A methionine sits in the middle of a binding site on the phosphopantetheine-binding protein from Microbacterium, with hydrophobic neighbours around it and acidic side chains along one edge. An 83-residue minibinder was varied against this site. All structures here were predicted, and every statement about binding rests on a computed assessment of their interfaces, not on measurement.

Target sequence: MSIDQISTDSSHVATSIRDYMTSGMSSPSAQALTDDDNIFELGFVTSLFAMQLLDFVEEEFSVEIPDDEITLANFSSVARLTALVTRLRDDHAA

Starting binder: SPAVYGIAHFLRFMRALRRGKATSERYPVTIRALTDEEIEERMREREDVAEVRIVADGGPLAEIVLNGIPHRIPLAELRRRLQ

Folding the sequences together gives this model.
């Protein structure tokens, strides 16, 4: 099994989310953002940004995030939001 | 910050507003431009909104208070979701 196939799908999602988060954050902290950094703890997330991020994810990846999955934990980092999106797309295909 | 604690609830609320264009049977959404007063009135009628205030601070903003936690977004964004 090639890790490239799994990495490519999840990597594309992660890349898209990372680009959105960093381009929306015009501060030095945006350049230091790692995929595991908790954006709420970094203090740069406004209610507007969080709302726009949810809209972006649902539109870009054609997913509908269930209300019970809209949590601080799932939205806290590039890695966590990528995992949520990937899981939702896999569940739809099943 | 207190705003962080309320973000998940705010997201679910704002998503419900967006979907409520088609699905909120208690608060049907009229497709037309809404006045600031109409926006404030509709927001006050929702059970989970404590207050809505239009704040002129570097441009028109709405402030939505949910469970005591204020969230500020551009008024145009709120209008778009209620239309």
């Amino acid at each position: 099994m090639s890790i490239d196939q799994i990495s490519t799908d999840s990597s594309h999602v992660a890349t898209s989310i990372r680009d959105y988060m960093t381009s929306g954050m015009s501060s030095p902290s945006a350049q230091a953002l790692t995929d595991d950094d908790n954006i709420f703890e970094l203090g740069f997330v406004t209610s507007l940004f969080a709302m726009q991020l949810l809209d972006f994810v649902e539109e870009e990846f054609s997913v509908e995030i269930p209300d019970d999955e809209i949590t601080l934990a799932n939205f806290s980092s590039v890695a966590r939001l990528t995992a949520l999106v990937t899981r939702l797309r896999d569940d739809h295909a099943a | 910050s207190p705003a962080v604690y309320g973000i998940a609830h705010f997201l679910r609320f704002m998503r419900a507003l967006r979907r409520g264009k088609a699905t909120s049977e208690r608060y049907p959404v009229t497709i037309r431009a809404l006045t600031d007063e109409e926006i404030e009135e509709r927001m006050r009628e929702r059970e989970d909104v404590a207050e809505v205030r239009i704040v002129a601070d570097g441009g028109p903003l709405a402030e939505i208070v949910l469970n005591g936690i204020p969230h500020r977004i551009p008024l145009a964004e709120l209008r778009r979701r209620l239309q």

The methionine, target M51, met binder L11 and M14 from the first helix and E77 and R81 from the third. Binder R15, R18 and R19 faced the acidic edge, while the third strand lay against target S47 and L48. Each mutant was built on the best binder so far, called the baseline, and compared with it.

The first mutant combined F10H, L11I, R15W and R19M, and predicted affinity fell sharply. No reliable pose emerged, so only the old contacts offered clues. Binder L11 had nestled among target A50, M51, L54, I70 and F75, while R15 had formed salt bridges with target E58 and D67, and R19 with target E64. Neither tryptophan nor methionine can supply that positive charge.

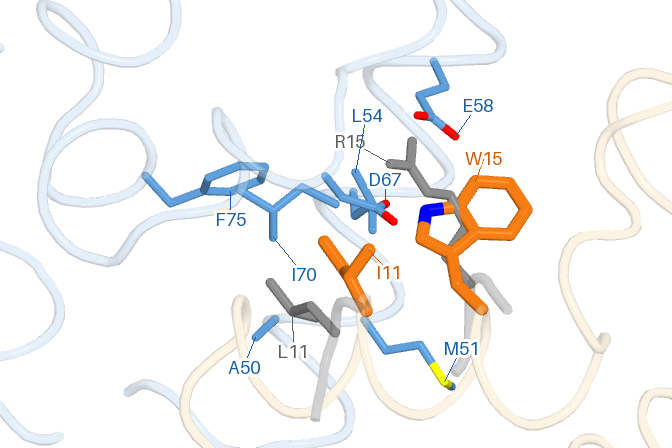
R15W and L11I, overlaid on the earlier pose near target M51, L54, E58 and D67, with old side chains gray, new ones orange and target residues blue. Here and below, any dashes link polar atoms that lie close in one sampled model; a bond that most other predictions lack is treated as absent in the text.

A8R, F10N, R12Y and R18N were predicted to impair binding severely, and the complex could not be modelled with confidence. In the baseline's first helix, R12 had hydrogen-bonded to the backbone of target I70, and R18 had paired with target D55 and E58. A8R also put a long, charged side chain where a methyl group had met target T71, possibly crowding it.

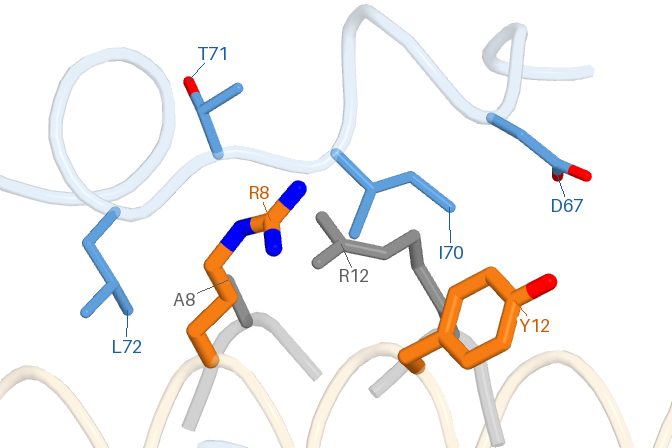
R12Y and A8R beside target D67, I70, T71 and L72.

With L11Y, M14V, R15K and R19L, predicted affinity fell steeply and the pose was uncertain. Tyrosine may have been too large for the hydrophobic space around binder position 11, and valine has less reach toward target M51 than methionine. The starting design remained the baseline.

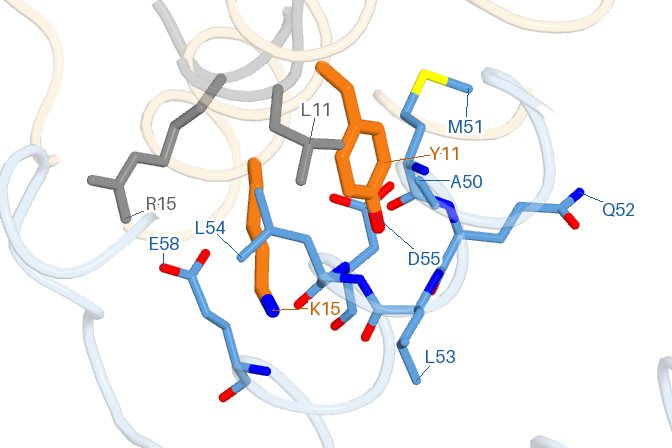
L11Y and R15K, overlaid on the earlier pose near target A50, M51, L54 and E58.

A3F, Y5A and A8P were predicted to improve binding. Binder A3 had made no steady contact, whereas F3 rested against target T46 and S47. P8 kept the contact with target T71 and added L72, which A5 also grazed, although binder I7 lost it. Broader nonpolar coverage by the start of the first helix may explain the gain. This mutant became the baseline.

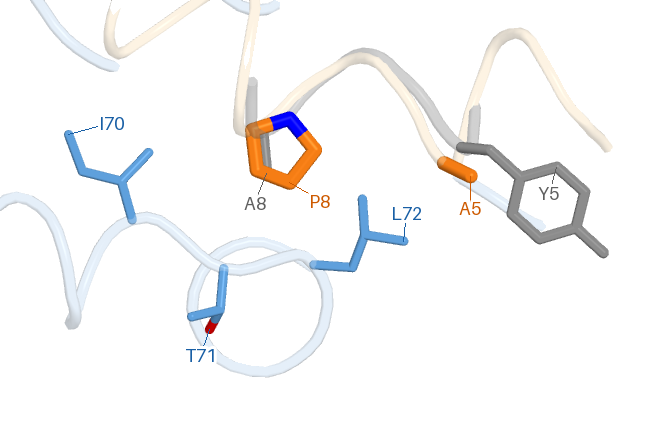
A8P and Y5A near target I70, T71 and L72.

After K21A, I31R and I54V, predicted affinity was essentially unchanged. None of these positions held a steady contact before or after. Elsewhere, binder R18 lost its salt bridge with target D55, apparently at little cost. The substitutions were not kept.

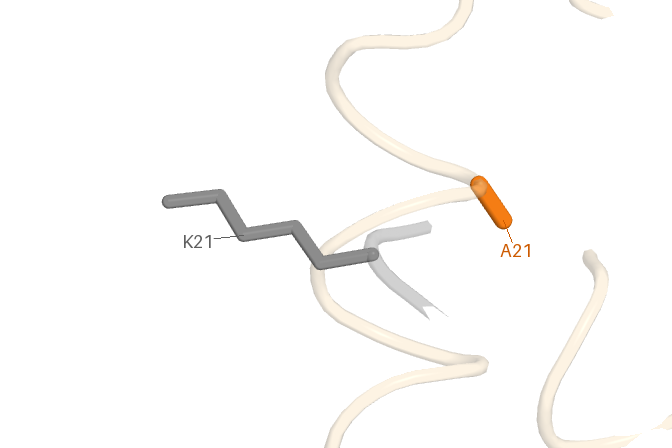
K21A, with the old binder overlaid on the new pose and no target residue near enough to draw.

P8K, R15W, R19Y and R72S brought a large fall in predicted affinity, with no dependable pose. Aromatic rings replaced the arginines that had paired with target E58, E64 and D67, and lysine replaced the compact proline beside target T71 and L72. Either change could have hurt; binder R72 had only brushed target S47 and L48.

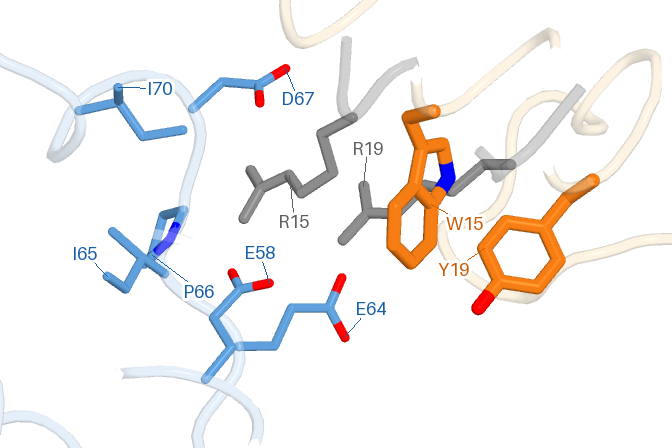
R15W and R19Y, overlaid on the earlier pose near target E58, E64 and D67.

P2A, G6S, R18K and E40V raised predicted affinity. Only position 18 touched the target steadily: lysine kept the salt bridge with target D55 and exchanged E58 for E59. Replacing glycine can also steady a helix, but the contacts did not reveal which substitution mattered. All four entered the baseline.

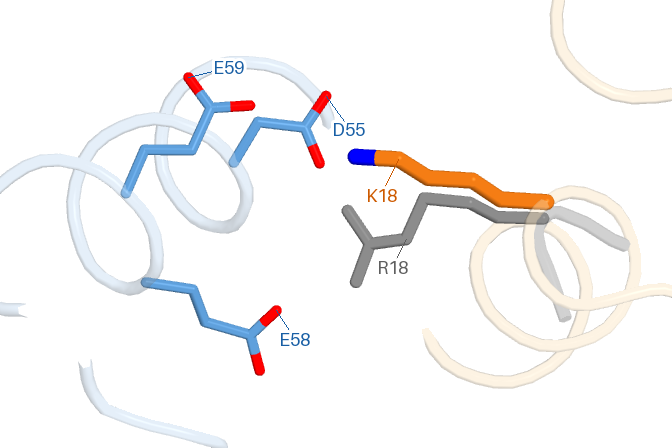
R18K with target D55, E58 and E59.

For F3L, I7L, R12E and R15Y, predicted affinity dropped far below the baseline. Binder L7 gained contact with target S47 and A50, but L3 lost target T46. Binder E12 gave up hydrogen bonds to the backbone of target D67 and I70, and brought a negative charge near D67. Y15 lay against the target without arginine's salt bridges or its hydrogen bond to the target I65 backbone. New salt bridges from binder K18 and R19 apparently could not compensate.

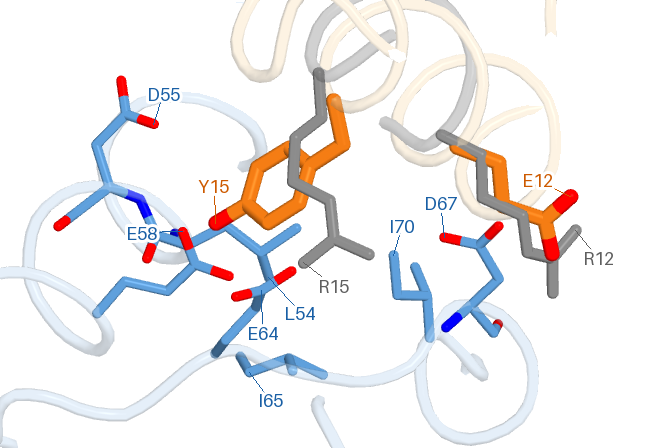
R15Y and R12E near target E58, I65, D67 and I70.

V29P, I31R, I54T and A56Q were predicted to improve binding. These loop and first-strand positions had no steady target contact in either form, so any effect was presumably indirect. Binder L11 regained target L54 and R19 gained a salt bridge with target D67, while K18 lost its bridges to target D55 and E59. I31R had already appeared in a neutral mutant, and the source of the gain remained unclear. This became the new baseline.

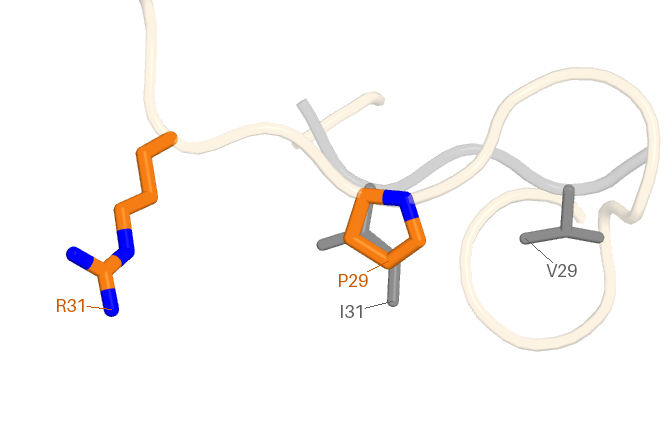
V29P and I31R, with the old binder overlaid on the new pose and no target residue within drawing range.

V4I, E45D and I69V left predicted affinity about level. Isoleucine touched target F40 and L72 just as valine had, suggesting room for a slightly larger hydrophobic side chain but no reward for it. The other two positions stayed off the interface, and the baseline was retained.

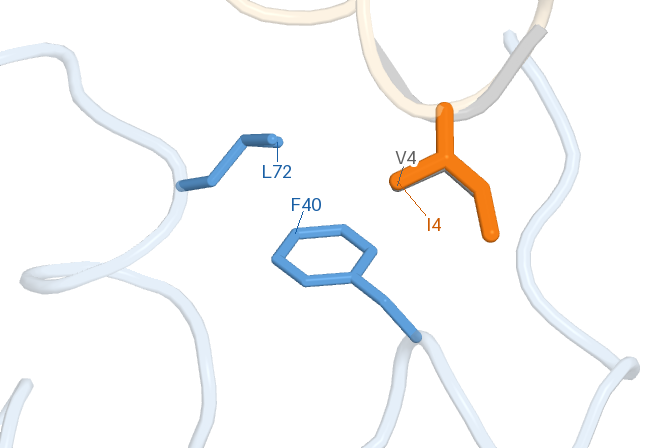
V4I against target F40 and L72.

P8I, L11K, H71P and R80M were predicted to impair binding greatly, and the model found no convincing arrangement for the complex. L11K placed a charge at a position surrounded by target A50, M51, L54 and I70, where burial would probably be costly. H71P removed the side chain that hydrogen-bonded to target S47, and proline suits strands poorly. Binder R80 had formed a salt bridge with target D55, which methionine cannot do.

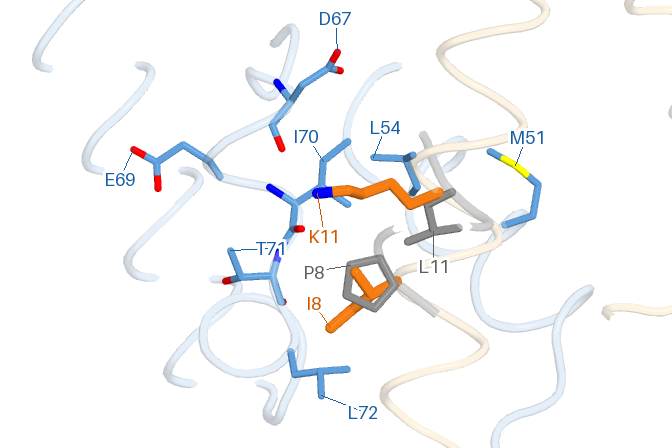
L11K and P8I, overlaid on the earlier pose near target M51, L54, I70 and L72.

With P8A, E37A and V40E, predicted affinity fell a long way. Only position 8 was at the interface: proline had fitted against target I70, T71 and L72, whereas alanine merely skimmed them. Binder R12 also lost its hydrogen bond to the target D67 backbone. This suggested that the proline ring was useful, although the two second-helix substitutions, one of them undoing E40V, may have contributed.

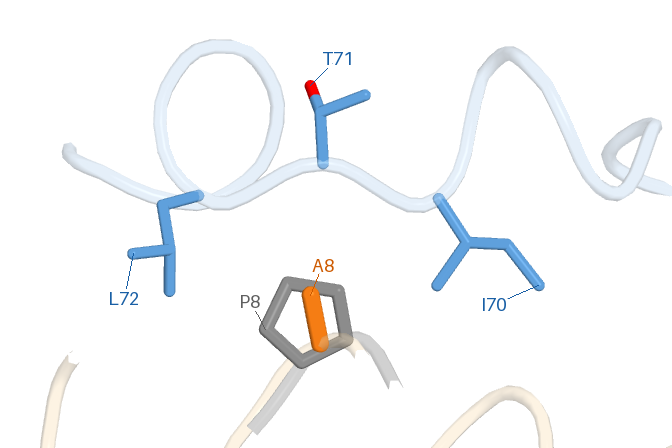
P8A facing target I70, T71 and L72.

V4M, R15N and P74F lowered predicted affinity. Binder M4 kept target F40 but lost L72, and F74 met target L48 as proline had. The clearest loss was at position 15, where short, neutral asparagine formed neither the salt bridges with target E58 and D67 nor the backbone hydrogen bond to target I65. Binder K18 picked up target E58, apparently without making up the difference.

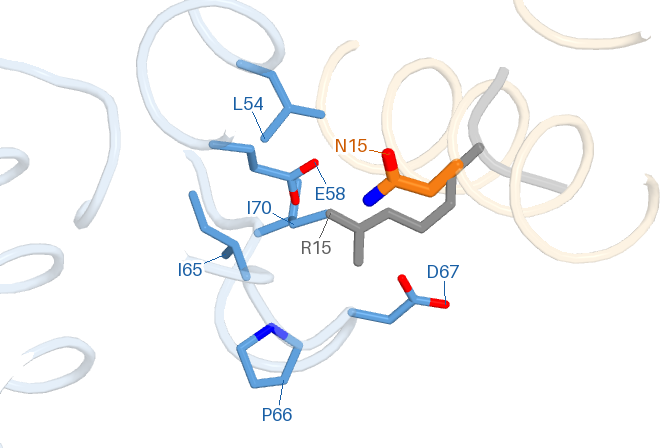
R15N near target E58, I65 and D67.

F10Y, L11V, R15K and R81A were predicted to impair binding markedly. Binder Y10, V11 and K15 all kept their predecessors' partners, but A81 lost both the contact with target M51 and the salt bridge with target D55. Elsewhere, binder F3, R19 and I73 let go of target T46, D67 and L48, respectively. Losing the third-helix arginine may have loosened the interface, and valine may have filled leucine's space less well.

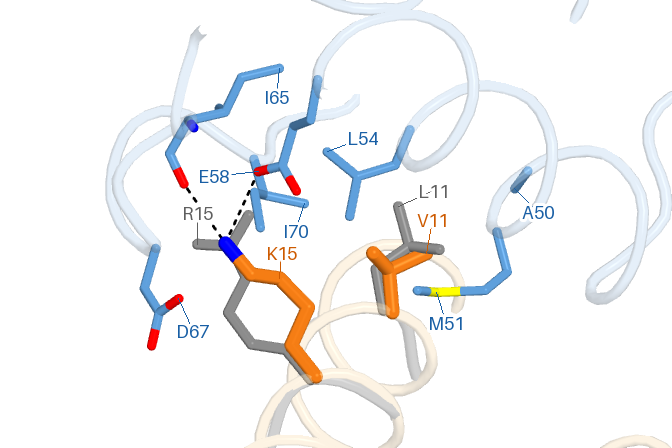
R15K and L11V among target M51, L54, E58, D67 and I70.

Under L11V, R12M, R15K and R72I, predicted affinity fell. Binder V11 again kept leucine's neighbours, and I72 made only glancing contact, like the arginine before it. M12 touched target D67 and I70 but could not hydrogen-bond to their backbone, while K15 paired with target E58 and E64 instead of E58 and D67. The fall was smaller than in the previous mutant, which shared L11V and R15K, hinting that F10Y or R81A had added a cost there.

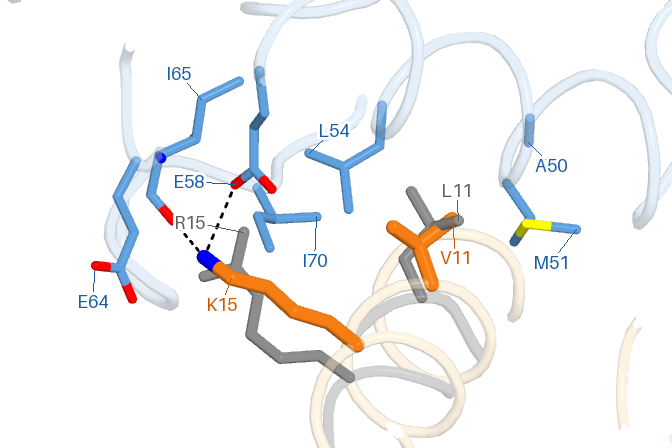
R15K and L11V near target M51, L54, E58 and E64.

V4P, R15N and H71L produced a steep fall in predicted affinity. Binder P4 lost target F40, N15 touched only target L54, and L71 lost both the hydrogen bond and the contact with target S47. Binder I73 and P74 also came away from target L48. The larger drop than in the other R15N mutant may have reflected this release of the third strand.

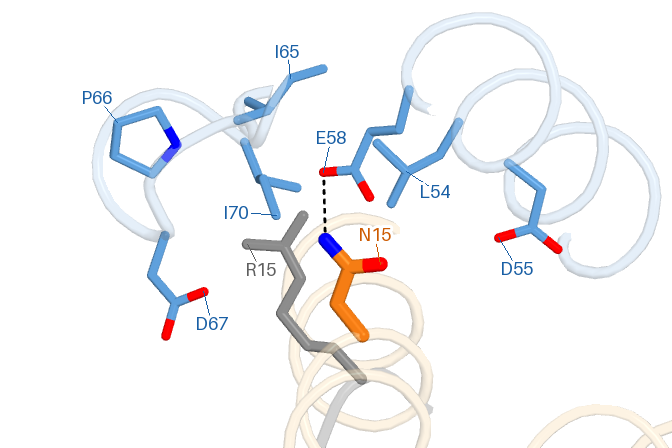
R15N near target L54, E58, I65 and D67.

The best design overall was the baseline established by the ninth mutant. It carried P2A, A3F, Y5A, G6S, A8P, R18K, V29P, I31R, E40V, I54T and A56Q, had a confidently modelled interface, and was predicted to bind far better than the starting design.

Final binder: SAFVASIPHFLRFMRALKRGKATSERYPPTRRALTDEEIVERMREREDVAEVRTVQDGGPLAEIVLNGIPHRIPLAELRRRLQ

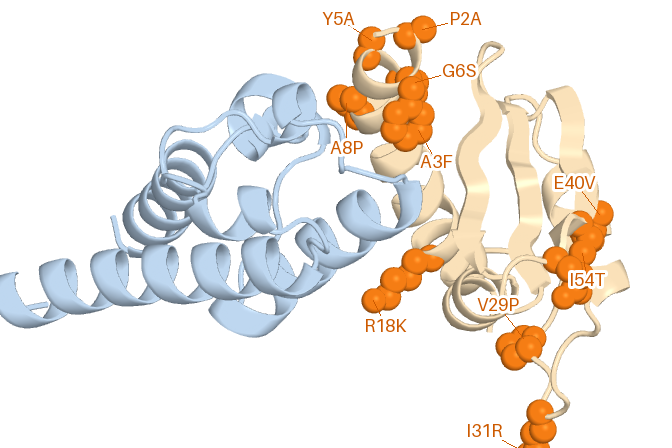
The whole final complex, with the target pale blue, the binder pale orange and side chains that differ from the start as orange spheres.

Because substitutions always came in groups, the lessons for single positions remained inferences. The predictions favored a hydrophobic face on the binder's first helix: leucine at 11 among target A50, M51, L54 and I70, proline at 8 against target I70, T71 and L72, phenylalanine at 3 on target T46, and valine or isoleucine at 4 on target F40 and L72. Along the acidic edge they favored arginine, at 15 for target E58, D67 and the I65 backbone, at 12 for the backbone of target D67 and I70, and at 19 for target E64 and D67. Binder R80 and R81 paired with target D55, and H71 supplied a hydrogen bond to target S47.

Every mutant that replaced binder L11 or R15 lost predicted affinity, even with substitutes as similar as isoleucine or lysine. The predictions argued against charge or a different shape at position 11, neutral or acidic side chains in place of the arginines facing the acidic edge, and giving up P8 or H71.